The target was a DUF2190 family protein from Rhizobiaceae.

Target sequence: MIDYGGLLLAPLYDVYGVPAILTLDDIDATTADLTAIDKTAGVAVGDNIAVGTVEPGAVIRLSELIAAGLTRESLDGATITFSGNVWRVASHHPKPVPSGEAAGEIILILELQ

Starting antibody Fv, numbered sequentially along each chain: VH: QVQLQESGPGLVKPSETLSLTCTVSGFSISDITWHWVRQAPGKGLEWLGVIDGSGATHYNTPFTSRLTISVDTSKNQFSLKLSSVTAADTAVYYCAREEEGEFDHWGQGTLVTVSS VL: EIVLTQSPDFQSVTPKEKVTITCRASQSVYKGLHWYQQKPDQSPKLLIKHASTLVSGIPSRFSGSGSGTDFTLTINSLEAEDAATYYCQQGSLYPFTFGQGTKLEIK

Here is the predicted structure of the unmutated complex.
């Protein structure tokens, strides 16, 4: 089993990540700073063969949510801001490694605000 | 099938460090989030903190200065250290696996008594 | 921190009657509210996840409802084996928190 967090993800986010602000759907509009992989050109969702569902997206790390005191359920109704745009998180899904396991990343399916 | 088992000393002296290990079988510890929860005798459940496979942690506010949670992926274990204990830290300590905010698997719990 | 307040703290109930336990959150937890049963000297056992989803293997007499701040656990026909303490727990934001518990006894 590969340590994806320490061996693969940290260097990947150092090179390809962009600064982002996650804003929660709560009365205080709680925010968290994180690093996102910009996939607004498109993200394949699920394992559908046709790949007819290419949506604007982003990828974030579970470890950044934990450090900020947030959970995957905190993403429900949230927005994420990066590269000058505000995106609504339409859905979020664990990102599997090639072996099919969840490995500490979350795919966000985005809608422009 | 997933099983969690707490281990460690059942008696700790005041001012010393409480140290426990949770051994996980049937599932890789590197995949998801793992928690410590405690329950003082006759009292309710108290969440202590969380760790993921990368070592990222979040601790309940009263414990931020005394609590350390760590993970050893090679042994499929995660551990708890609580420093400067008092009698108020006497409790049954549980390790638990989180799925999506809920705890679907719990260890059997281990009683730790803080006493001279 | 999100405070969960359960009601009642204690209830003595006749078998086969309906039992309702409530949990109120100090701020919205959306559907991130879960219910556990704990018998003496045992670990908590998950009954209902995400407000209303019955966990596999749990009897259908248990049900949950609610969203946001107000949640309810219902036991539609109480069995003697249901005598236990029941806890709600929110898993939407850290720190995770538990309600103070509701102890059910059989008359």
């Amino acid at each position: 089993m590969i340590d994806y967090g320490g061996l693969l993800l940290a260097p990947l986010y150092d090179v390809y990540g962009v600064p982002a602000i996650l804003t929660l759907d709560d009365i205080d509009a709680t925010t968290a700073d994180l690093t996102a992989i910009d996939k607004t050109a498109g993200v394949a969702v699920g394992d559908n063969i046709a790949v007819g569902t290419v949506e604007p997206g982003a990828v974030i790390r579970l470890s950044e949510l934990i450090a900020a005191g947030l959970t995957r359920e905190s993403l429900d109704g949230a927005t994420i801001t990066f590269s000058g745009n505000v995106w609504r998180v339409a859905s979020h899904h664990p990102k599997p490694v090639p072996s099919g396991e969840a490995a500490g990343e979350i795919i966000l399916i985005l809608e422009l605000q | 099938q997933v099983q969690l088992q707490e281990s460690g000393p059942g008696l700790v002296k005041p001012s010393e460090t409480l140290s426990l290990t949770c051994t996980v079988s049937g599932f890789s510890i590197s995949d998801i989030t793992w928690h410590w929860v405690r329950q003082a005798p006759g009292k309710g459940l108290e969440w202590l903190g969380v760790i993921d496979g990368s070592g990222a942690t979040h601790y309940n506010t009263p414990f931020t200065s005394r609590l350390t949670i760590s993970v050893d992926t090679s042994k499929n274990q995660f551990s708890l250290k609580l420093s400067s204990v008092t009698a108020a830290d006497t409790a049954v300590y549980y390790c638990a696996r989180e799925e999506e905010g809920e705890f679907d698997h719990w260890g059997q719990g281990t009683l730790v008594t803080v006493s001279s | 921190e999100i405070v969960l307040t359960q009601s009642p703290d204690f209830q003595s109930v006749t078998p086969k009657e309906k039992v309702t336990i409530t949990c109120r959150a100090s701020q919205s937890v959306y559907k991130g509210l879960h219910w556990y049963q704990q018998k003496p000297d045992q670990s908590p056992k998950l009954l209902i996840k995400h407000a209303s989803t019955l966990v596999s293997g749990i009897p259908s007499r248990f049900s949950g409802s609610g969203s946001g701040t107000d949640f309810t656990l219902t036991i539609n026909s109480l069995e003697a084996e249901d005598a236990a303490t029941y806890y709600c727990q929110q898993g939407s934001l850290y720190p995770f928190t538990f309600g103070q518990g509701t102890k059910l006894e059989i008359k």

All structures and binding changes described here were computational predictions, not measurements.

The first candidate changed heavy isoleucine 32 to tyrosine in CDR-H1, where the isoleucine had no persistent contact with the target. With this replacement in place, the binder was predicted to match the starting design. Tyr32 made no steady contact either, which probably explained why the larger ring added nothing. The starting sequence remained the working design, the best so far and the basis for the next candidate.

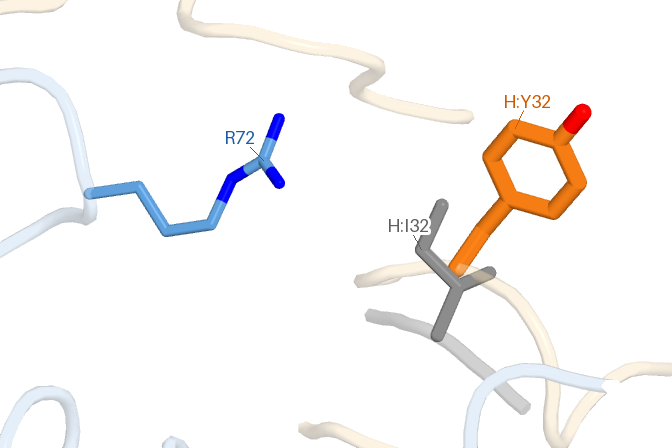
Heavy isoleucine 32 to tyrosine is shown with target Arg72, with the old side chain in gray, the new one in orange and the target in blue. Each close-up shows one of several predicted models, with close polar atoms joined by dashes; a bond that most other predictions lack is treated as absent in the text.

The second candidate changed light tyrosine 94 to asparagine in CDR-L3. The tyrosine lay against target Ile66, Gly69, Leu70 and Thr71 and shared a backbone-to-backbone hydrogen bond with Gly69. With asparagine in place, predicted binding was about the same as for the working design, and the replacement was not kept. Asn94 preserved both interactions with Gly69 and added a hydrogen bond to the Leu70 backbone. Elsewhere, heavy Glu100 and light His34 gained hydrogen bonds to target His92 and Glu73, respectively. These polar contacts may have offset the lost ring packing.

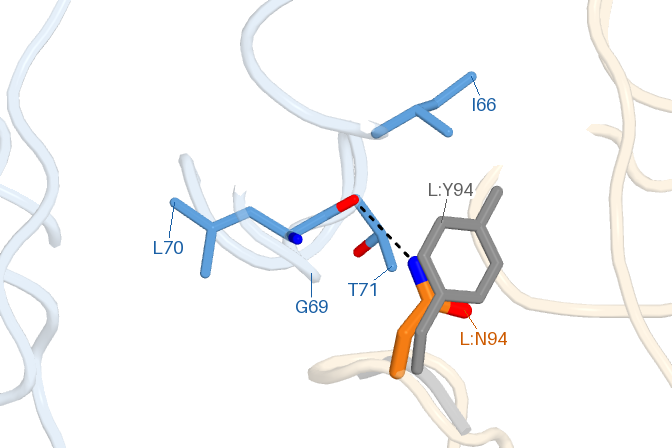
Light tyrosine 94 to asparagine is shown with target Ile66, Gly69, Leu70 and Thr71.

Next came light histidine 50 to asparagine, at a CDR-L2 position that only grazed target Glu73. This replacement was expected to leave affinity intact and was set aside. Asn50 was just as marginal a neighbor of Glu73, suggesting that neither side chain contributed much.

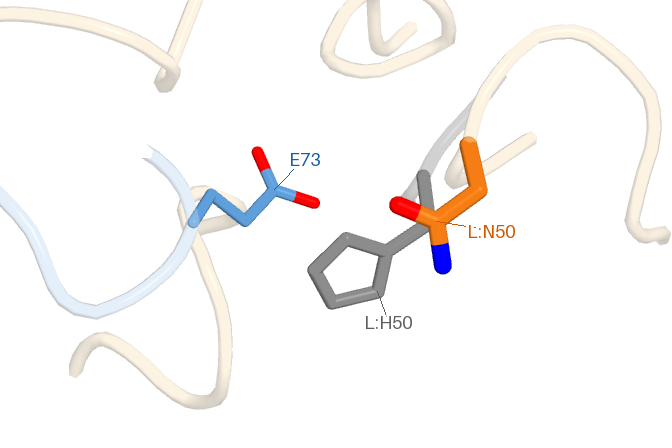
Light histidine 50 to asparagine appears beside target Glu73.

The fourth candidate changed light tyrosine 30 to arginine in CDR-L1, where the ring rested on target Asp76. The binder bearing arginine outperformed the working design in the prediction and took its place. Arg30 formed a salt bridge with Asp25 in a target loop. A long, positively charged side chain probably suited this acidic patch better than a neutral ring.

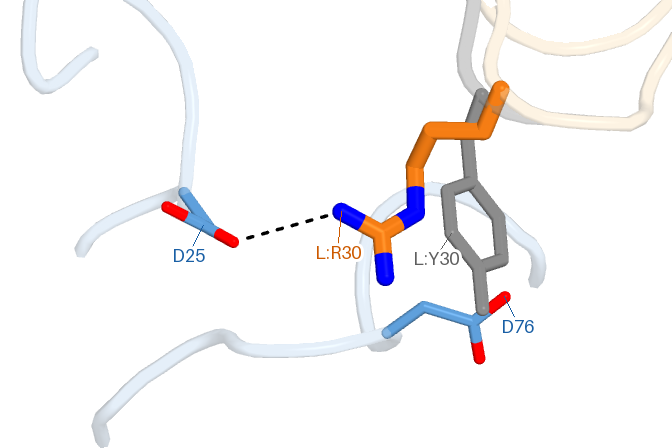
Light tyrosine 30 to arginine is shown with target Asp25 and Asp76.

On that background, light tyrosine 94 to lysine replaced the ring that covered target Ile66 and Gly69 through Thr71. Modeling suggested that the binder suffered a large loss of affinity, and Tyr94 was retained. The candidate could not be placed reliably on the target, so its contacts offered no explanation. Since neutral asparagine had been tolerated earlier, the charge or length of lysine was a likelier cause than loss of the ring alone.

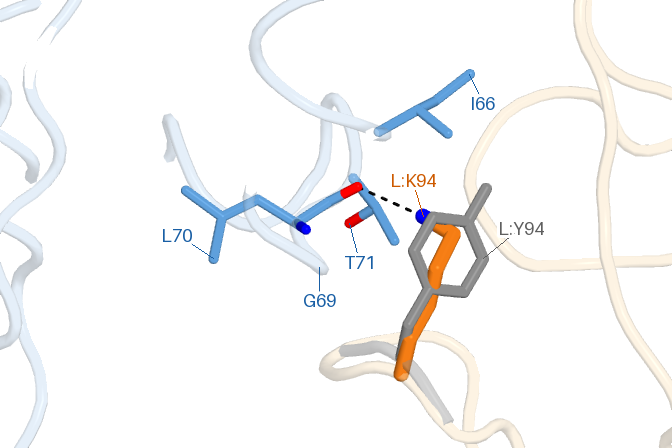
Light tyrosine 94 to lysine is drawn with target Ile66, Gly69, Leu70 and Thr71.

The sixth candidate changed heavy aspartate 31 to serine in CDR-H1, where the aspartate sat near another negative charge, target Glu101. With serine in place, the binder was predicted to match the working design, which stayed as it was. Ser31 only brushed target Glu101 and Ala102. Removing the charge brought no evident benefit, so any repulsion was probably weak.

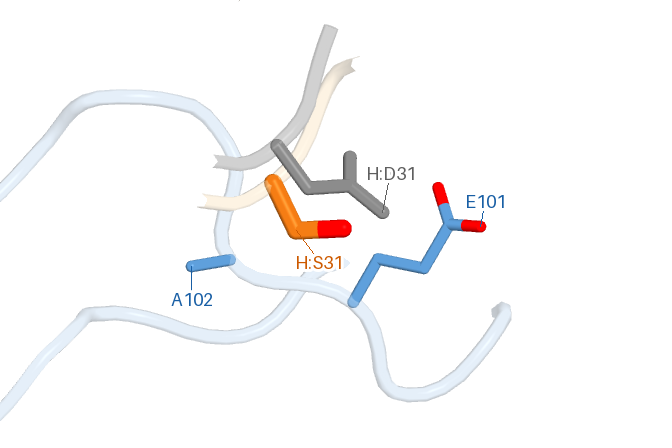
Heavy aspartate 31 to serine appears with target Glu101 and Ala102.

Heavy aspartate 31 to glutamate then lengthened the same side chain near target Glu101 while preserving its charge. With this replacement in place, computed binding was about the same as for the working design, and Asp31 stayed. Like serine, Glu31 made only glancing contact with target Glu101 and Ala102, consistent with a tolerant position at the rim of the interface.

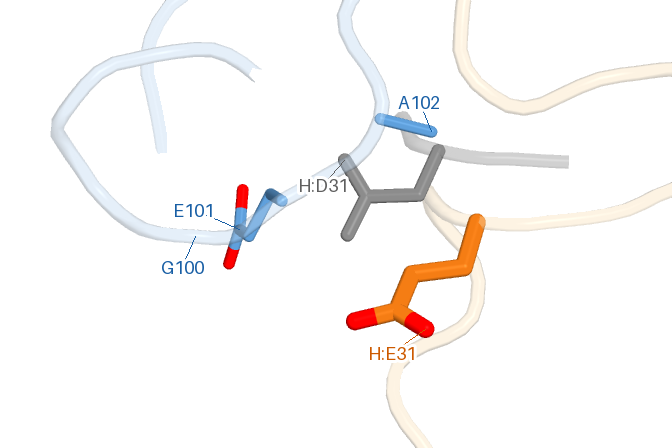
Heavy aspartate 31 to glutamate is shown with target Gly100, Glu101 and Ala102.

The eighth candidate changed light leucine 93 to isoleucine in CDR-L3. The leucine skimmed target Leu24, Gly69, Leu70, Thr71 and Ser74. The replacement was expected to leave affinity unchanged and was not carried forward. Ile93 settled against Leu70, but this exchange between hydrophobic residues of equal size was apparently too modest to matter.

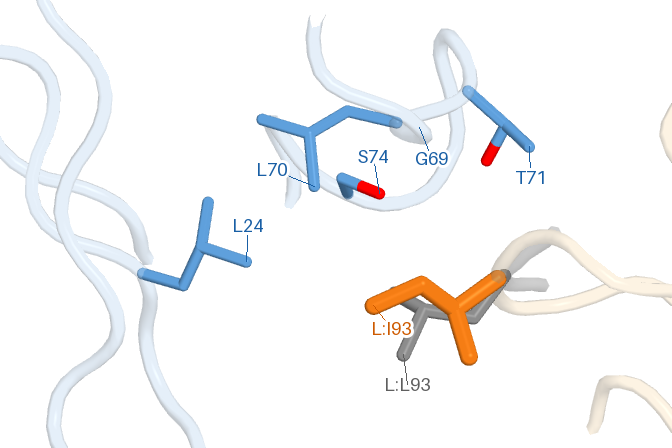
Light leucine 93 to isoleucine is drawn with target Leu24, Gly69, Leu70, Thr71 and Ser74.

In CDR-H2, heavy alanine 56 to threonine altered a residue lying against Ser63 and Ile66 on a target helix. The binder bearing threonine was modeled as performing like the working design, so alanine remained. Thr56 kept both contacts and reached target Ala67, while light Arg30 gained packing against target Asp76. The site seemed to have room for a slightly larger side chain without rewarding it.

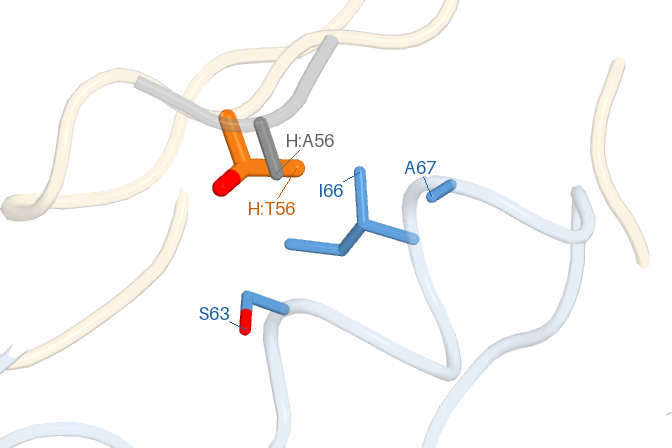
Heavy alanine 56 to threonine appears with target Ser63, Ile66 and Ala67.

The tenth candidate changed heavy serine 54 to proline, also in CDR-H2, where the serine had scant contact with target Ser63. Modeling suggested that the binder gained affinity, and it became the working design, now carrying light Arg30 and heavy Pro54. The proline rested on target Gly5, and heavy Asp52 gained a hydrogen bond to Ser63. Light Ser92 traded its backbone hydrogen bond to target Ser74 for a bond to Glu73, while heavy Glu100 no longer sat close to that glutamate. Proline restricts the backbone and may have held the loop in a shape that seated the binder better.

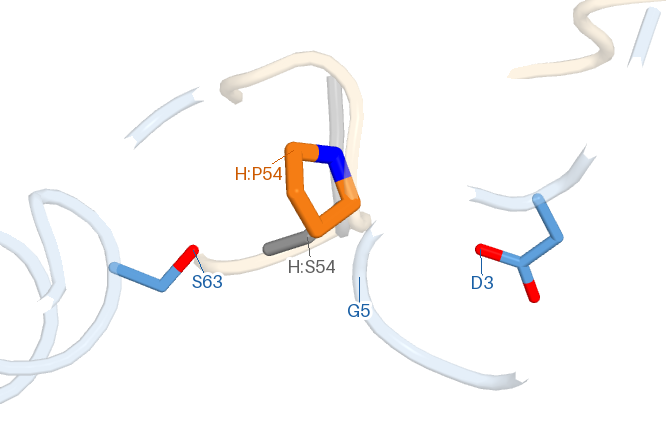
Heavy serine 54 to proline is shown with target Asp3, Gly5 and Ser63.

Heavy isoleucine 32 to tyrosine was then tried on this background, where the isoleucine still had no lasting target contact. With tyrosine in place, the binder was predicted to match the working design and was not adopted. Tyr32 also failed to engage the target. Hydrogen bonds from heavy His58 and light Tyr94 to the backbone of target Ile66 and Gly69, respectively, disappeared without evident cost.

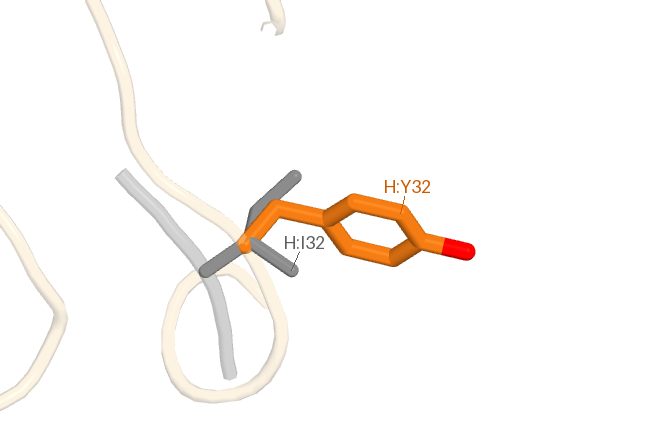
Heavy isoleucine 32 to tyrosine is shown with no target residue near enough to draw.

The twelfth candidate changed light arginine 30 to histidine, replacing the salt-bridge partner of target Asp25. With histidine in place, predicted binding was weaker than for the working design, which kept arginine. His30 had no steady target contact, and shifts elsewhere, including new packing of light Gln27 against target Ile27, did not compensate. Shorter and mostly uncharged, histidine probably could not engage the acidic loop as arginine had.

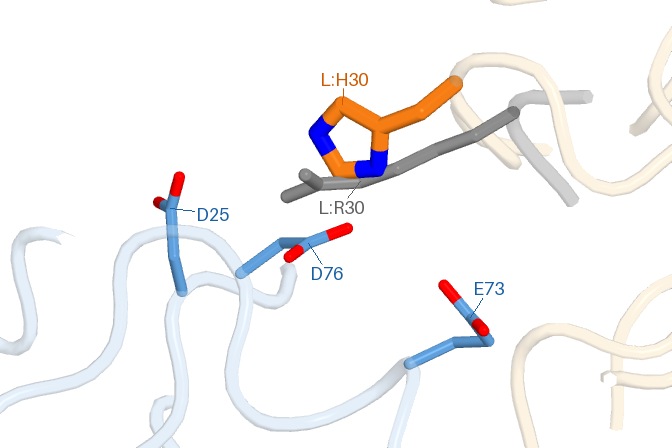
Light arginine 30 to histidine appears with target Asp25, Glu73 and Asp76.

Heavy proline 54 to tyrosine replaced the residue resting on target Gly5. This replacement was expected to lower affinity and was dropped. Tyr54 nevertheless lay against target Tyr4, Ala102, Ala103 and Gly104 and formed hydrogen bonds with Glu101 and the Ala103 backbone. Meanwhile, the bonds from heavy Asp52 to target Ser63 and from light Ser92 to target Glu73 were lost. The local contacts did not explain the decline, although a bulky ring on a less constrained loop may have disturbed the wider fit.

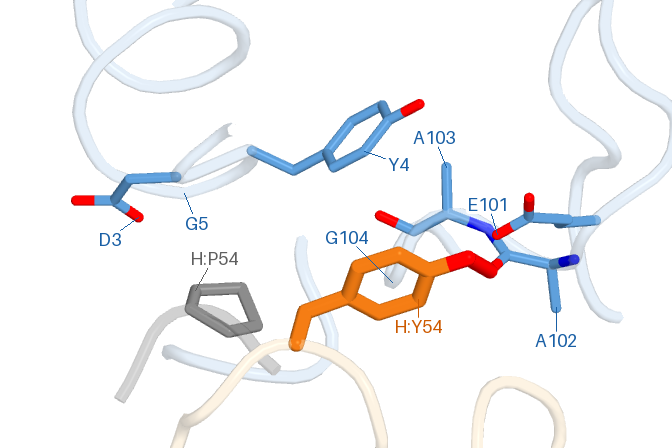
Heavy proline 54 to tyrosine is drawn with target Asp3 through Gly5 and Glu101 through Gly104.

The fourteenth candidate changed light serine 92 to leucine in CDR-L3. The serine formed hydrogen bonds with target Glu73 and, through its backbone, Thr71. The binder bearing leucine was predicted to outperform the working design and succeeded it. Leu92 kept the backbone bond and lay against Glu73 and Ser74 in a target helix. Heavy Glu100 also came against Glu73 despite their like charges. Heavy Asp52 lost its bond to target Ser63, and light Arg30 lost its salt bridge but was hydrogen-bonded to the backbone of target Asp25 and Ser74. Broader packing along the helix plausibly outweighed these costs.

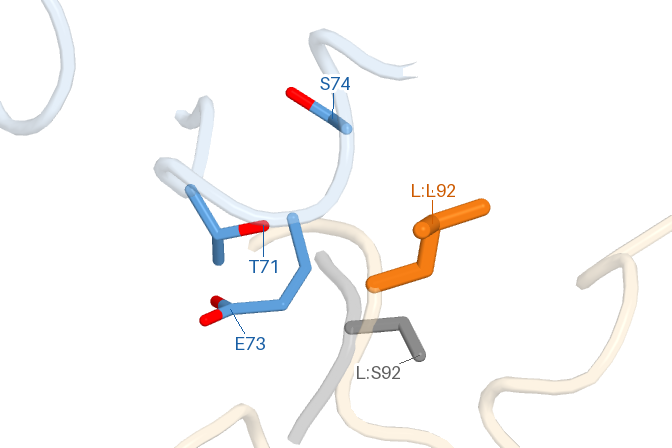
Light serine 92 to leucine is shown with target Thr71, Glu73 and Ser74.

With light Leu92 carried forward, the next candidate again changed heavy isoleucine 32 to tyrosine, at a position still lacking steady target contact. Modeling suggested that the binder retained its affinity, and the working design was unchanged. Tyr32 again found no stable partner. Heavy Asp52 regained its hydrogen bond to target Ser63, which implied that this bond alone was not decisive.

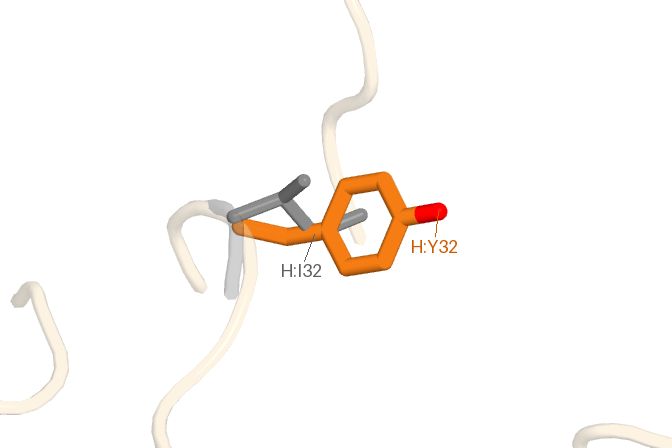
Heavy isoleucine 32 to tyrosine appears alone, with the target too distant to be drawn.

The sixteenth candidate changed light arginine 30 to leucine, replacing the side chain bonded to the backbone of target Asp25 and Ser74. With leucine in place, the binder was predicted to underperform the working design, and arginine stayed. Leu30 rested on Asp25, but its side chain could not form hydrogen bonds. Among other shifts, heavy Glu100 lost contact with target Glu73 and light Ser28 met target Ile27. Together with the tyrosine and histidine results, this suggested that the site favored arginine's combination of reach, charge and hydrogen-bond donors.

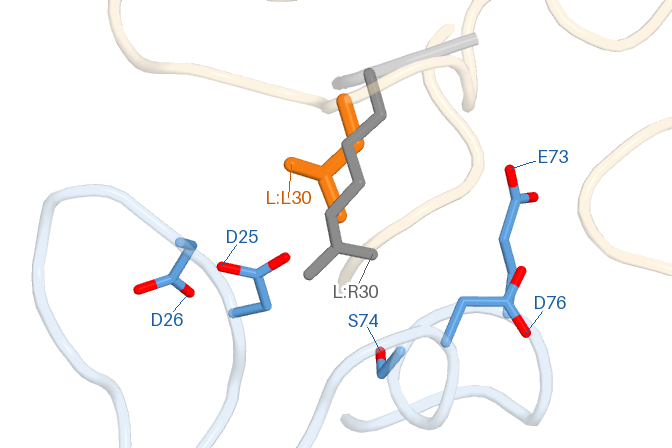
Light arginine 30 to leucine is shown with target Asp25, Asp26, Glu73, Ser74 and Asp76.

The best design overall combined light tyrosine 30 to arginine, heavy serine 54 to proline and light serine 92 to leucine. Its predicted binding was far better than that of the starting design, although the interface was modeled with only moderate confidence.

Final sequence: VH: QVQLQESGPGLVKPSETLSLTCTVSGFSISDITWHWVRQAPGKGLEWLGVIDGPGATHYNTPFTSRLTISVDTSKNQFSLKLSSVTAADTAVYYCAREEEGEFDHWGQGTLVTVSS VL: EIVLTQSPDFQSVTPKEKVTITCRASQSVRKGLHWYQQKPDQSPKLLIKHASTLVSGIPSRFSGSGSGTDFTLTINSLEAEDAATYYCQQGLLYPFTFGQGTKLEIK

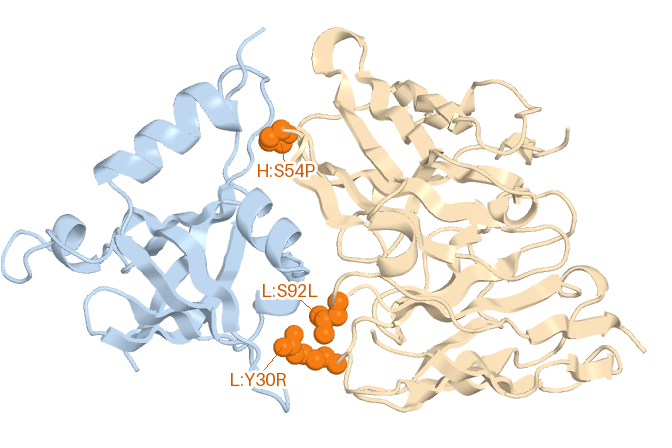
The whole final complex is shown with the target in pale blue, the binder in pale orange and the side chains that differ from the start as orange spheres.

Overall, the predictions favored a binder that covered the target's helices and connecting loop from Leu62 to Ser74. Heavy Asp52, Ala56 and His58 lay around target Ile66, with a small alanine or threonine serving equally well at heavy position 56. Heavy Glu100 formed a salt bridge with target Arg72, although it and heavy Glu98 remained near the like-charged Glu73. Light Tyr94 and Phe96 met the loop at target Thr71.

The clearest predicted preferences were for arginine at light position 30 beside the acidic Asp25 loop, leucine at light position 92 against target Glu73 and Ser74, and a compact, rigid proline at heavy position 54, which ultimately rested on target Ala102. Light position 94 accepted neutral tyrosine or asparagine, both of which could bond through their backbone to target Gly69. The predictions disfavored lysine at light 94 most strongly, followed by tyrosine at heavy 54 and the uncharged alternatives tried at light 30. Replacements at the peripheral heavy positions 31 and 32 and light positions 50 and 93 offered no predicted gain.